# Shaping a minibinder against a DUF4123 protein

Target, a DUF4123 domain-containing protein from Gammaproteobacteria: MATDANGYNPEQDLTMILAHYQPTSVVHSAGLAEQCLQEWPERPAEAECLRLPFEDPNSAFPLPRLFDLALVTDTLEELPQQQGQKLLGQLRNMGATRIAVYVRDGSPWRFQDFIGMGFTRLYHYTDPVNATLFAYDLDTYNYVREWNNPENWANPEMWDKARW

Starting minibinder, 82 residues: GLEDLSFEEIFDLYERERRRRIGSRKMREFLYELRRLYDEGRYREILRFMSENVDVTEDKYYRELLRINRRFYEAVLEAVNQ

The predicted pose of the binder on its target:
Amino acid sequence: MATDANGYNPEQDLTMILAHYQPTSVVHSAGLAEQCLQEWPERPAEAECLRLPFEDPNSAFPLPRLFDLALVTDTLEELPQQQGQKLLGQLRNMGATRIAVYVRDGSPWRFQDFIGMGFTRLYHYTDPVNATLFAYDLDTYNYVREWNNPENWANPEMWDKARW
Amino acid sequence: GLEDLSFEEIFDLYERERRRRIGSRKMREFLYELRRLYDEGRYREILRFMSENVDVTEDKYYRELLRINRRFYEAVLEAVNQ
């Protein structure tokens, strides 16, 4: 996987998300997510993974359980935008506690589409990667983002301290 | 937390959130159908209904509603899987 001008790599970032959160259940879509899961070092023995159908990921809903993490990669670019919005809405509302979305630049998806659903931008990868990593409820994971936080994030509305 | 709540207690939480959203026709229609399906014991249809009606729960600014939705959905999943 290529790195951007700052040395950042989306595969490595997703792997670090896996390492940090140590999910025991992951619902995932498409090639980059599958690659990260196959290469997941020290993967928990009990971890369950469910792959969403590539051509019609919405057909998997209702899901058989709630998942700890959703990894949506290489998927939104191949869907009509309305279907992608439905997918993300289903995951956010009843599919997964935490969601990471990797989407390449040049798709019909705009930054405000993600912000309007309550996602935040974790990082924008520059040339030659040219993609963005968005997240829902990936709390303060900020190995890279701490020094970059105010400039790179669109804050959703105030965080509630309610239990999850 | 929400883990110990009965279905009726979860509906009480839903009603509290509905009152905080004055004028939301979408919220009222969602809760009406959810209650109807629950009262009729149509649990698999609840799962489908909630999956099909993401617009009412896509309010990015109201995390409490999402927590209630997730708890209710889990409770229905448990009932279906038993």
């Amino acid at each position: 996987m290529a790195t951007d001008a700052n040395g950042y790599n989306p595969e490595q970032d997703l792997t670090m998300i896996l390492a940090h959160y140590q999910p025991t259940s992951v619902v995932h879509s498409a090639g980059l997510a599958e690659q990260c899961l196959q290469e997941w070092p020290e993967r928990p023995a009990e971890a369950e993974c469910l792959r969403l159908p590539f051509e019609d990921p919405n057909s998997a809903f209702p899901l058989p359980r709630l998942f700890d993490l959703a990894l949506v990669t290489d998927t939104l670019e191949e869907l009509p935008q309305q279907q992608g919005q439905k997918l993300l809405g289903q995951l956010r509302n009843m599919g997964a506690t935490r969601i990471a979305v990797y989407v390449r630049d040049g798709s019909p998806w705009r930054f405000q589409d993600f912000i309007g659903m309550g996602f935040t931008r974790l990082y924008h990868y520059t040339d030659p990667v040219n993609a963005t990593l968005f997240a829902y409820d990936l709390d303060t994971y900020n190995y890279v983002r701490e020094w970059n936080n105010p400039e790179n994030w669109a804050n959703p509305e105030m965080w509630d301290k309610a239990r999850w | 937390g929400l883990e110990d709540l009965s279905f009726e207690e979860i509906f009480d939480l839903y009603e509290r959130e509905r009152r905080r959203r004055i004028g939301s026709r979408k919220m009222r229609e969602f809760l009406y159908e959810l209650r109807r399906l629950y009262d009729e014991g149509r649990y698999r249809e609840i799962l489908r209904f909630m999956s099909e009606n993401v617009d009412v729960t896509e309010d990015k600014y109201y995390r409490e509603l999402l927590r209630i939705n997730r708890r209710f959905y889990e409770a229905v999943l448990e009932a279906v899987n038993q």

The site combines a target loop around P62 to L66 with a helical stretch around G89 to N93. The binder's third helix sets L47 against target P62 and V54 against target G89 and Q90. Its fourth helix lies across target R65, L66, R92, N93 and M94.

All structures here are modelled rather than measured, so every effect on binding is a prediction. Each round mutates the parent, meaning the best design so far.

## The third helix and its neighbours

What do L47R, K60Y and Y61H do in round 1?

They bring a large predicted loss, with no reliable placement of the binder. In the parent, L47 rests on target P62, while loop residues K60 and Y61 have no stable contacts. A charged arginine may suit the proline ring poorly, though the mutations cannot be separated.

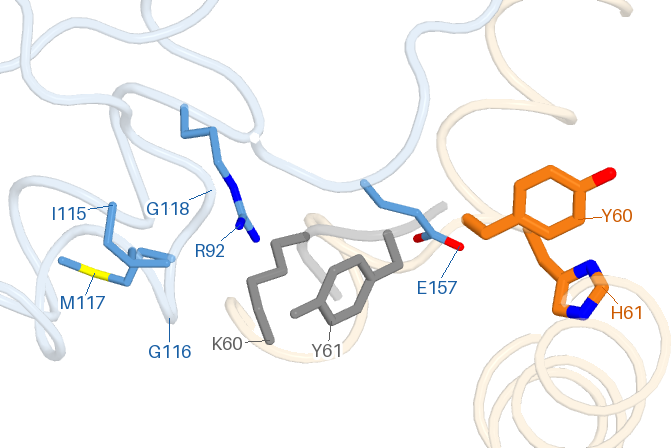
K60Y and Y61H are overlaid on the parent's pose near target R92, M117 and G118, with old side chains gray, new ones orange and target residues blue. These views use one predicted model apiece and draw its polar contacts as dashes; only those that persist from model to model count as bonds in the text.

How do S51I, Y62K and R67W fare in round 2?

They are predicted to weaken binding greatly, leaving the pose uncertain. Binder S51 sits at the edge of contact with target F61, P62, K86, Q90 and M94, where branched isoleucine may lack room. Binder Y62 only grazes target E157, and R67 has no lasting partner.

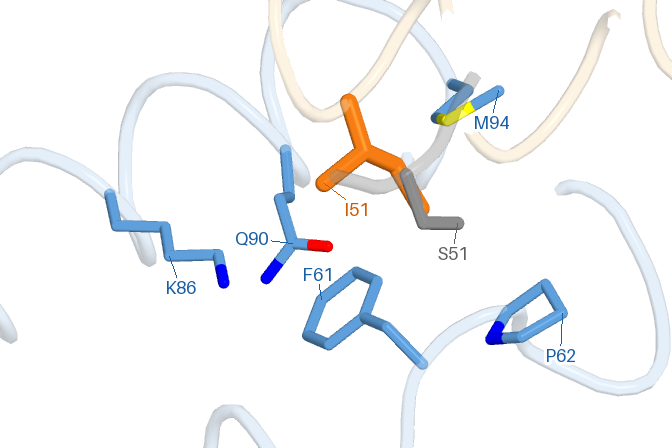
S51I is shown among target F61, P62, K86, Q90 and M94.

What follows from E58A alone in round 3?

It is expected to help, and this design becomes the parent. Binder position 58 trades a faint contact with target G116 for one with R92, the pose shifts, and binder N69 gains a hydrogen bond to the backbone of target N93. Removing a long, charged side chain may let the binder settle more favorably.

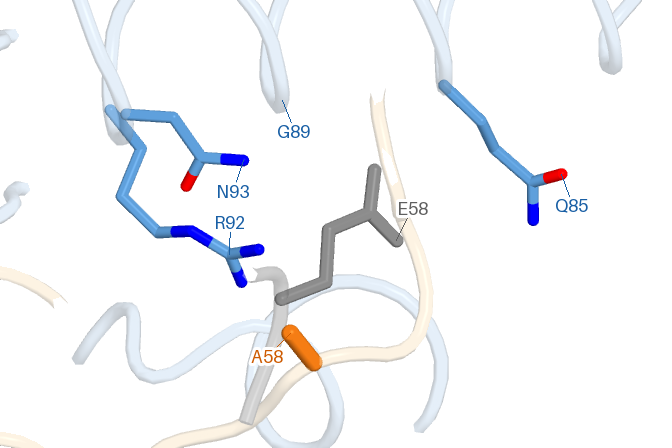
E58A appears with target Q85, G89, R92 and N93.

## The two helices facing the target

What happens with L47K, R70E and E74M in round 4?

The modelled interface deteriorates sharply, and no dependable pose emerges. All three replace contacting residues: binder L47 meets target P62, R70 hydrogen-bonds to the backbone of target R92, and E74 meets target L66. Glutamate cannot donate arginine's hydrogen bond, and a charge at 47 is again suspect.

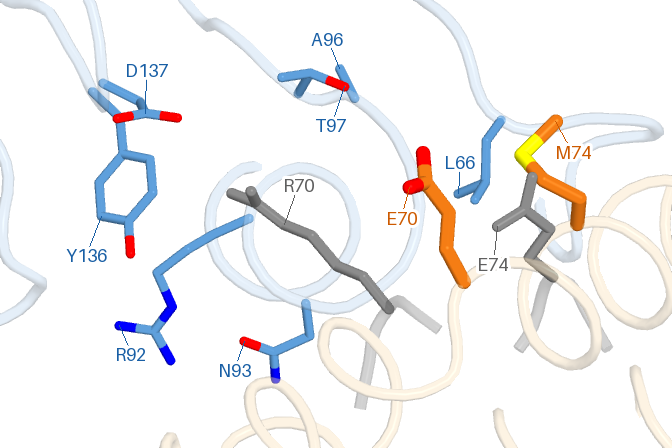
R70E and E74M are laid onto the parent's pose near target L66, R92 and N93.

Where do S51A, R63H and R70V lead in round 5?

They give a predicted gain, and all are carried forward. Binder A51 keeps serine's packing against target F61 and P62, and its backbone hydrogen-bonds to target Q90. Binder H63 rests on target Y141, whereas arginine only brushes G118 and Y136. Binder V70 exchanges the bond to target R92 for packing against target L66 and L138. That bond thus seems dispensable, and valine plausibly suits the leucines, but the credit is shared.

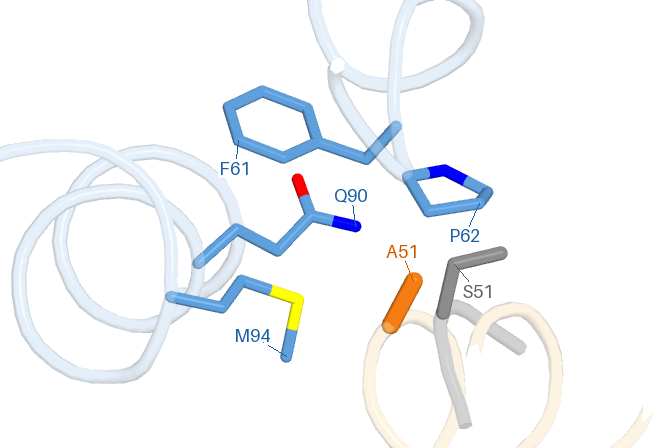
S51A is shown beside target F61, P62, Q90 and M94.

What comes of R48E, V56M, R67K and Y73G in round 6?

They are predicted to diminish binding substantially. Binder Y73 lies against target P62 and M94 and hydrogen-bonds to the L63 backbone; glycine, which also tends to destabilize helices, merely skims M94. Binder M56 loses target M117, and K67 keeps target L138 but loses arginine's salt bridge and hydrogen bond to D139. The pose shifts, and several losses probably add up.

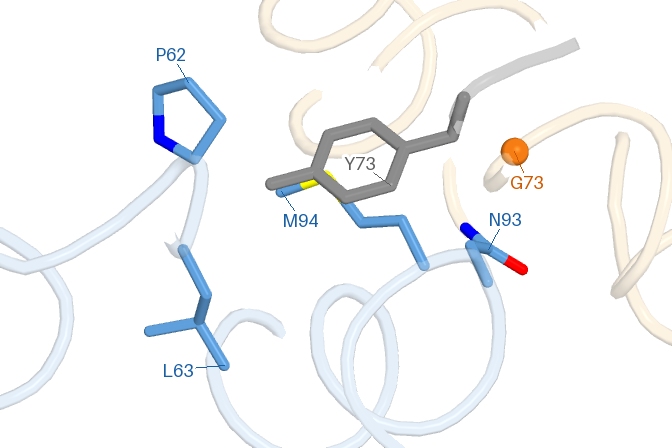
Y73G appears with target P62, L63, N93 and M94.

How does round 7 go, with I10A, V56I and E74K?

The set is expected to hurt. Binder I56 loses valine's contact with target M117, while K74 still meets target L66 and position 10 stays off the interface. New hydrogen bonds in the shifted pose evidently do not compensate. Lost M117 packing is one possible cause.

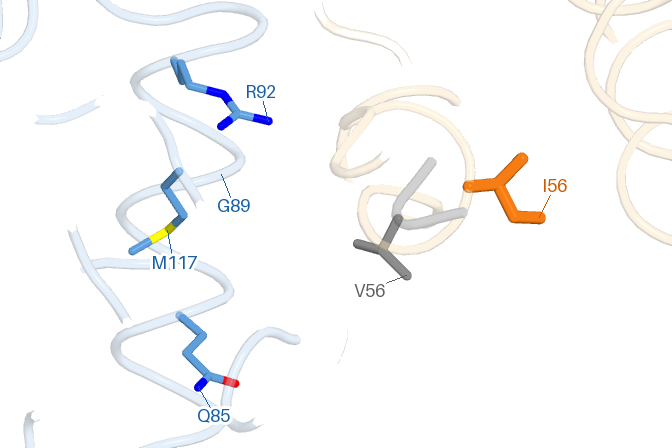
V56I is shown with target Q85, G89, R92 and M117.

What about R25E, V56I, Y62G and L77M in round 8?

The predicted loss is large, with no trustworthy pose to inspect. In the parent, V56 touches target M117 and L77 lies against target P64 and R65. Disturbing both, or loosening the binder's loop with glycine, could be responsible.

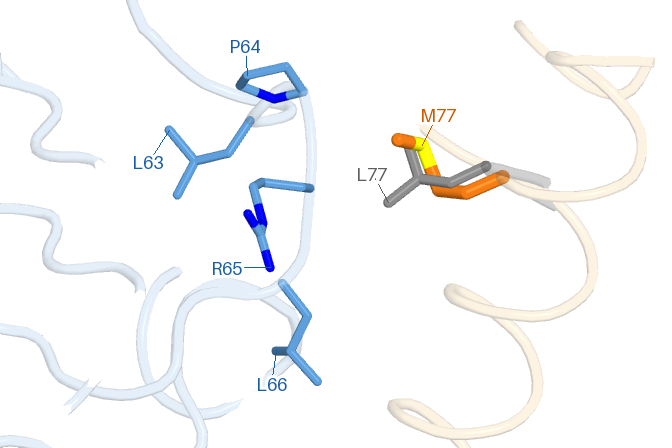
L77M appears beside target L63, P64, R65 and L66.

What is the effect of A51E, H63L and E74V in round 9?

They are expected to hurt badly, and the binder finds no convincing position. The parent's A51 meets target F61 and P62, H63 meets target Y141, and E74 meets target L66. Glutamate at 51 would press a charge against nonpolar rings, a plausible but unisolated cause.

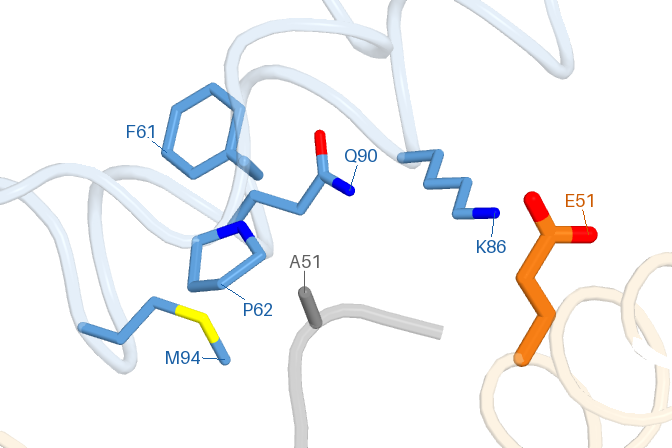
A51E is overlaid on the parent's pose near target F61, P62 and Q90.

And A51Y, V54R, V56W and H63W in round 10?

These are predicted to weaken binding severely, leaving no credible pose. Each enlarges a residue already touching the target, including binder V54 against target G89 and Q90. Crowding is a reasonable inference.

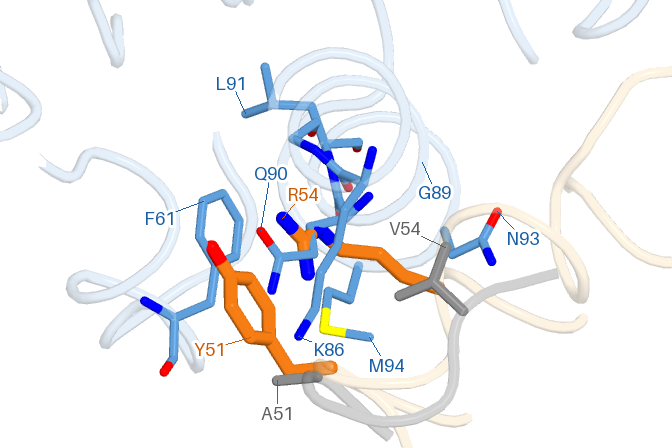
A51Y and V54R are laid onto the parent's pose near target F61, G89, Q90 and M94.

## The connecting loop and its flanks

What do E29R, R44Q, D55E and L66V bring in round 11?

They are predicted to boost binding, and all enter the parent. Binder E55 rests against target K86, replacing a bond from the D55 backbone to target R92. Binder V66 keeps target R92 and trades N93 and Y136 for L138. Positions 29 and 44 make no stable contact. Meanwhile, binder H63 leaves target Y141, and the unmutated Y61 settles onto target R92, M117 and G118. The smaller valine may make room for that ring, though no variant isolates it.

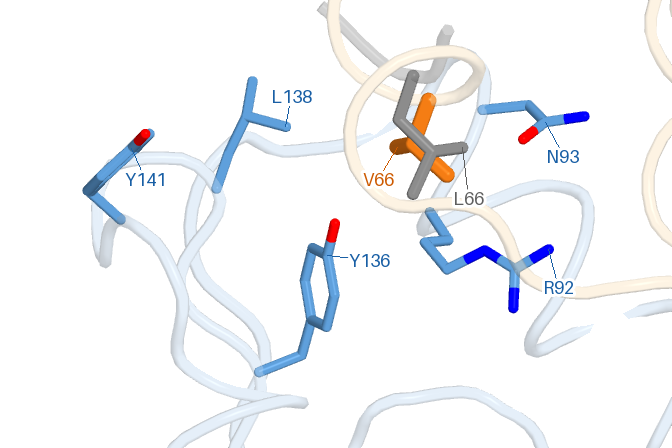
Binder L66V is shown with target R92, N93, Y136, L138 and Y141.

How do E8R, L34I and Y61M play out in round 12?

The modelled interface deteriorates. Binder Y61 spans target R92, M117, G118 and Y136, whereas methionine holds none of them. Binder T57 also loses its hydrogen bond to target N93. Positions 8 and 34 lie off the interface, so suspicion falls on Y61M.

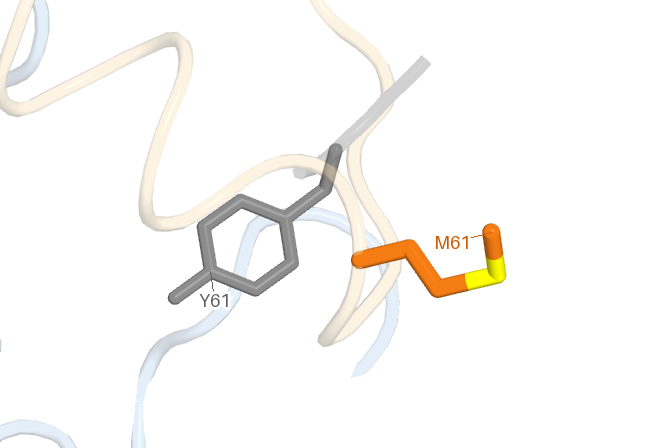
Y61M is shown with the parent laid onto the new pose and no target residue near enough to draw.

What results from G23P, R48E and E74K in round 13?

They produce a predicted loss. Binder E48 meets target P62 more fully than arginine does, but K74 leaves target L66, and the shifted pose moves binder V54 from target K86, G89 and Q90 to N93. Lysine may be unwelcome near target R65, which would also fit round 7. Binder P23 has no steady contact but could alter the fold.

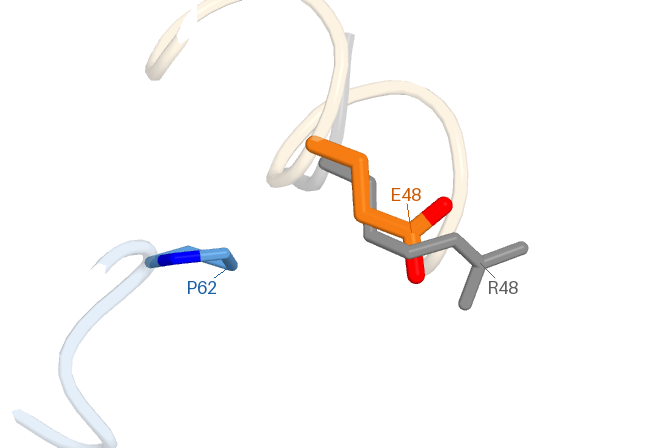
R48E appears beside target P62.

What does Y61M do by itself in round 14?

It is predicted to diminish binding. Contacts with target R92, M117, G118 and Y136 again vanish, and the pose shifts. This isolates the tyrosine's contribution: its broad ring probably covers the patch in a way flexible methionine cannot.

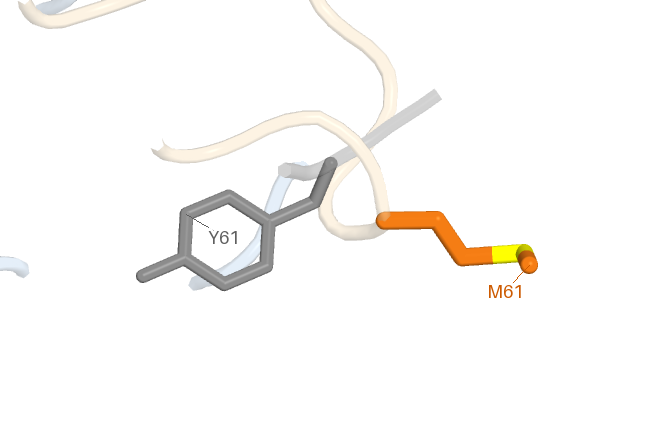
Y61M alone is shown with the parent overlaid on the new pose, without any target residue in drawing range.

How do I22L, R42K, A51S and H63R fare in round 15?

They bring a large predicted loss. Binder R63 lies against target L138 and Y141 but lacks histidine's hydrogen bonds to Y136 and the L138 backbone. Binder S51 retains target F61 and P62, while positions 22 and 42 stay clear. Elsewhere, packing on target K86 and the bond from binder T57 to target N93 disappear, although binder A58 gains target G116 and M117. These mixed changes only partly explain so large a drop.

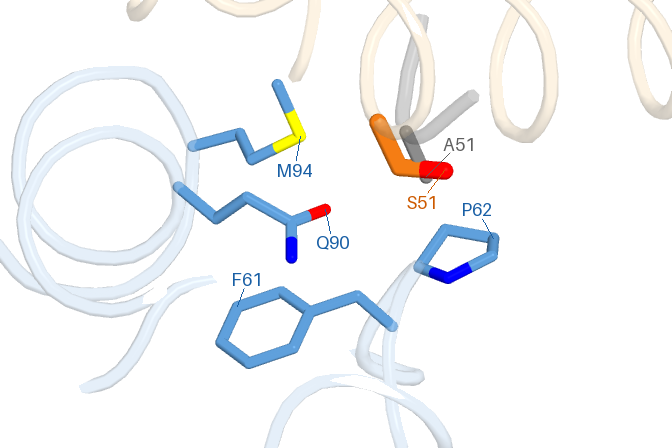
A51S is shown with target F61, P62, Q90 and M94.

## The whole interface

Which design comes out best?

The round 11 design does, with a large predicted gain over the start. It carries E29R, R44Q, S51A, D55E, E58A, R63H, L66V and R70V.

Its sequence: GLEDLSFEEIFDLYERERRRRIGSRKMRRFLYELRRLYDEGRYQEILRFMAENVEVTADKYYHELVRINVRFYEAVLEAVNQ

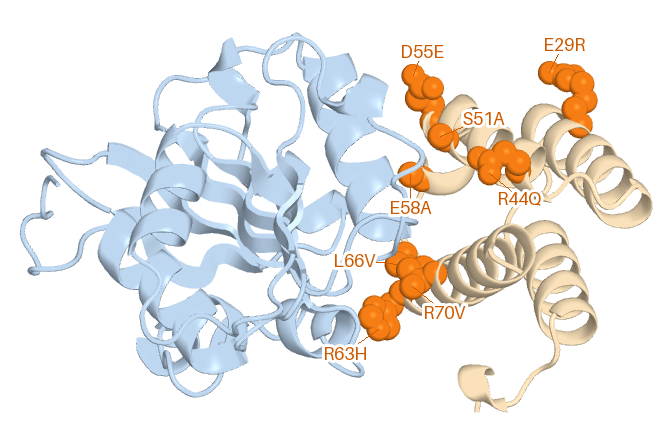
The final complex shows the target in pale blue and the binder in pale orange, with side chains that differ from the start as orange spheres.

What does this target want from a binder?

On the third helix, the predictions favor nonpolar residues of modest size: L47 on target P62, A51 on target F61 and P62, and V54 on target K86, G89 and Q90. Nearby, they favor E55 beside target K86, T57 hydrogen-bonding to target N93, and alanine over glutamate at 58. In the loop, they favor aromatic Y61 across target R92, M117, G118 and Y136.

On the fourth helix, they favor valines at 66 and 70 against target L138, with hydrogen bonds from H63 to target Y136 and L138, N69 to target N93, and Y73 to target L63. Binder Y73, E74 and L77 also cover target M94, L66 and R65, respectively.

The predictions disfavor methionine at 61, along with combinations that put positive charge at 47 or 74, bulk or charge at 51 and 54, larger residues at 56, or glycine at 73. Only the preferences at 58 and 61 rest on single mutations; the others are inferred from grouped mutations and modelled contacts.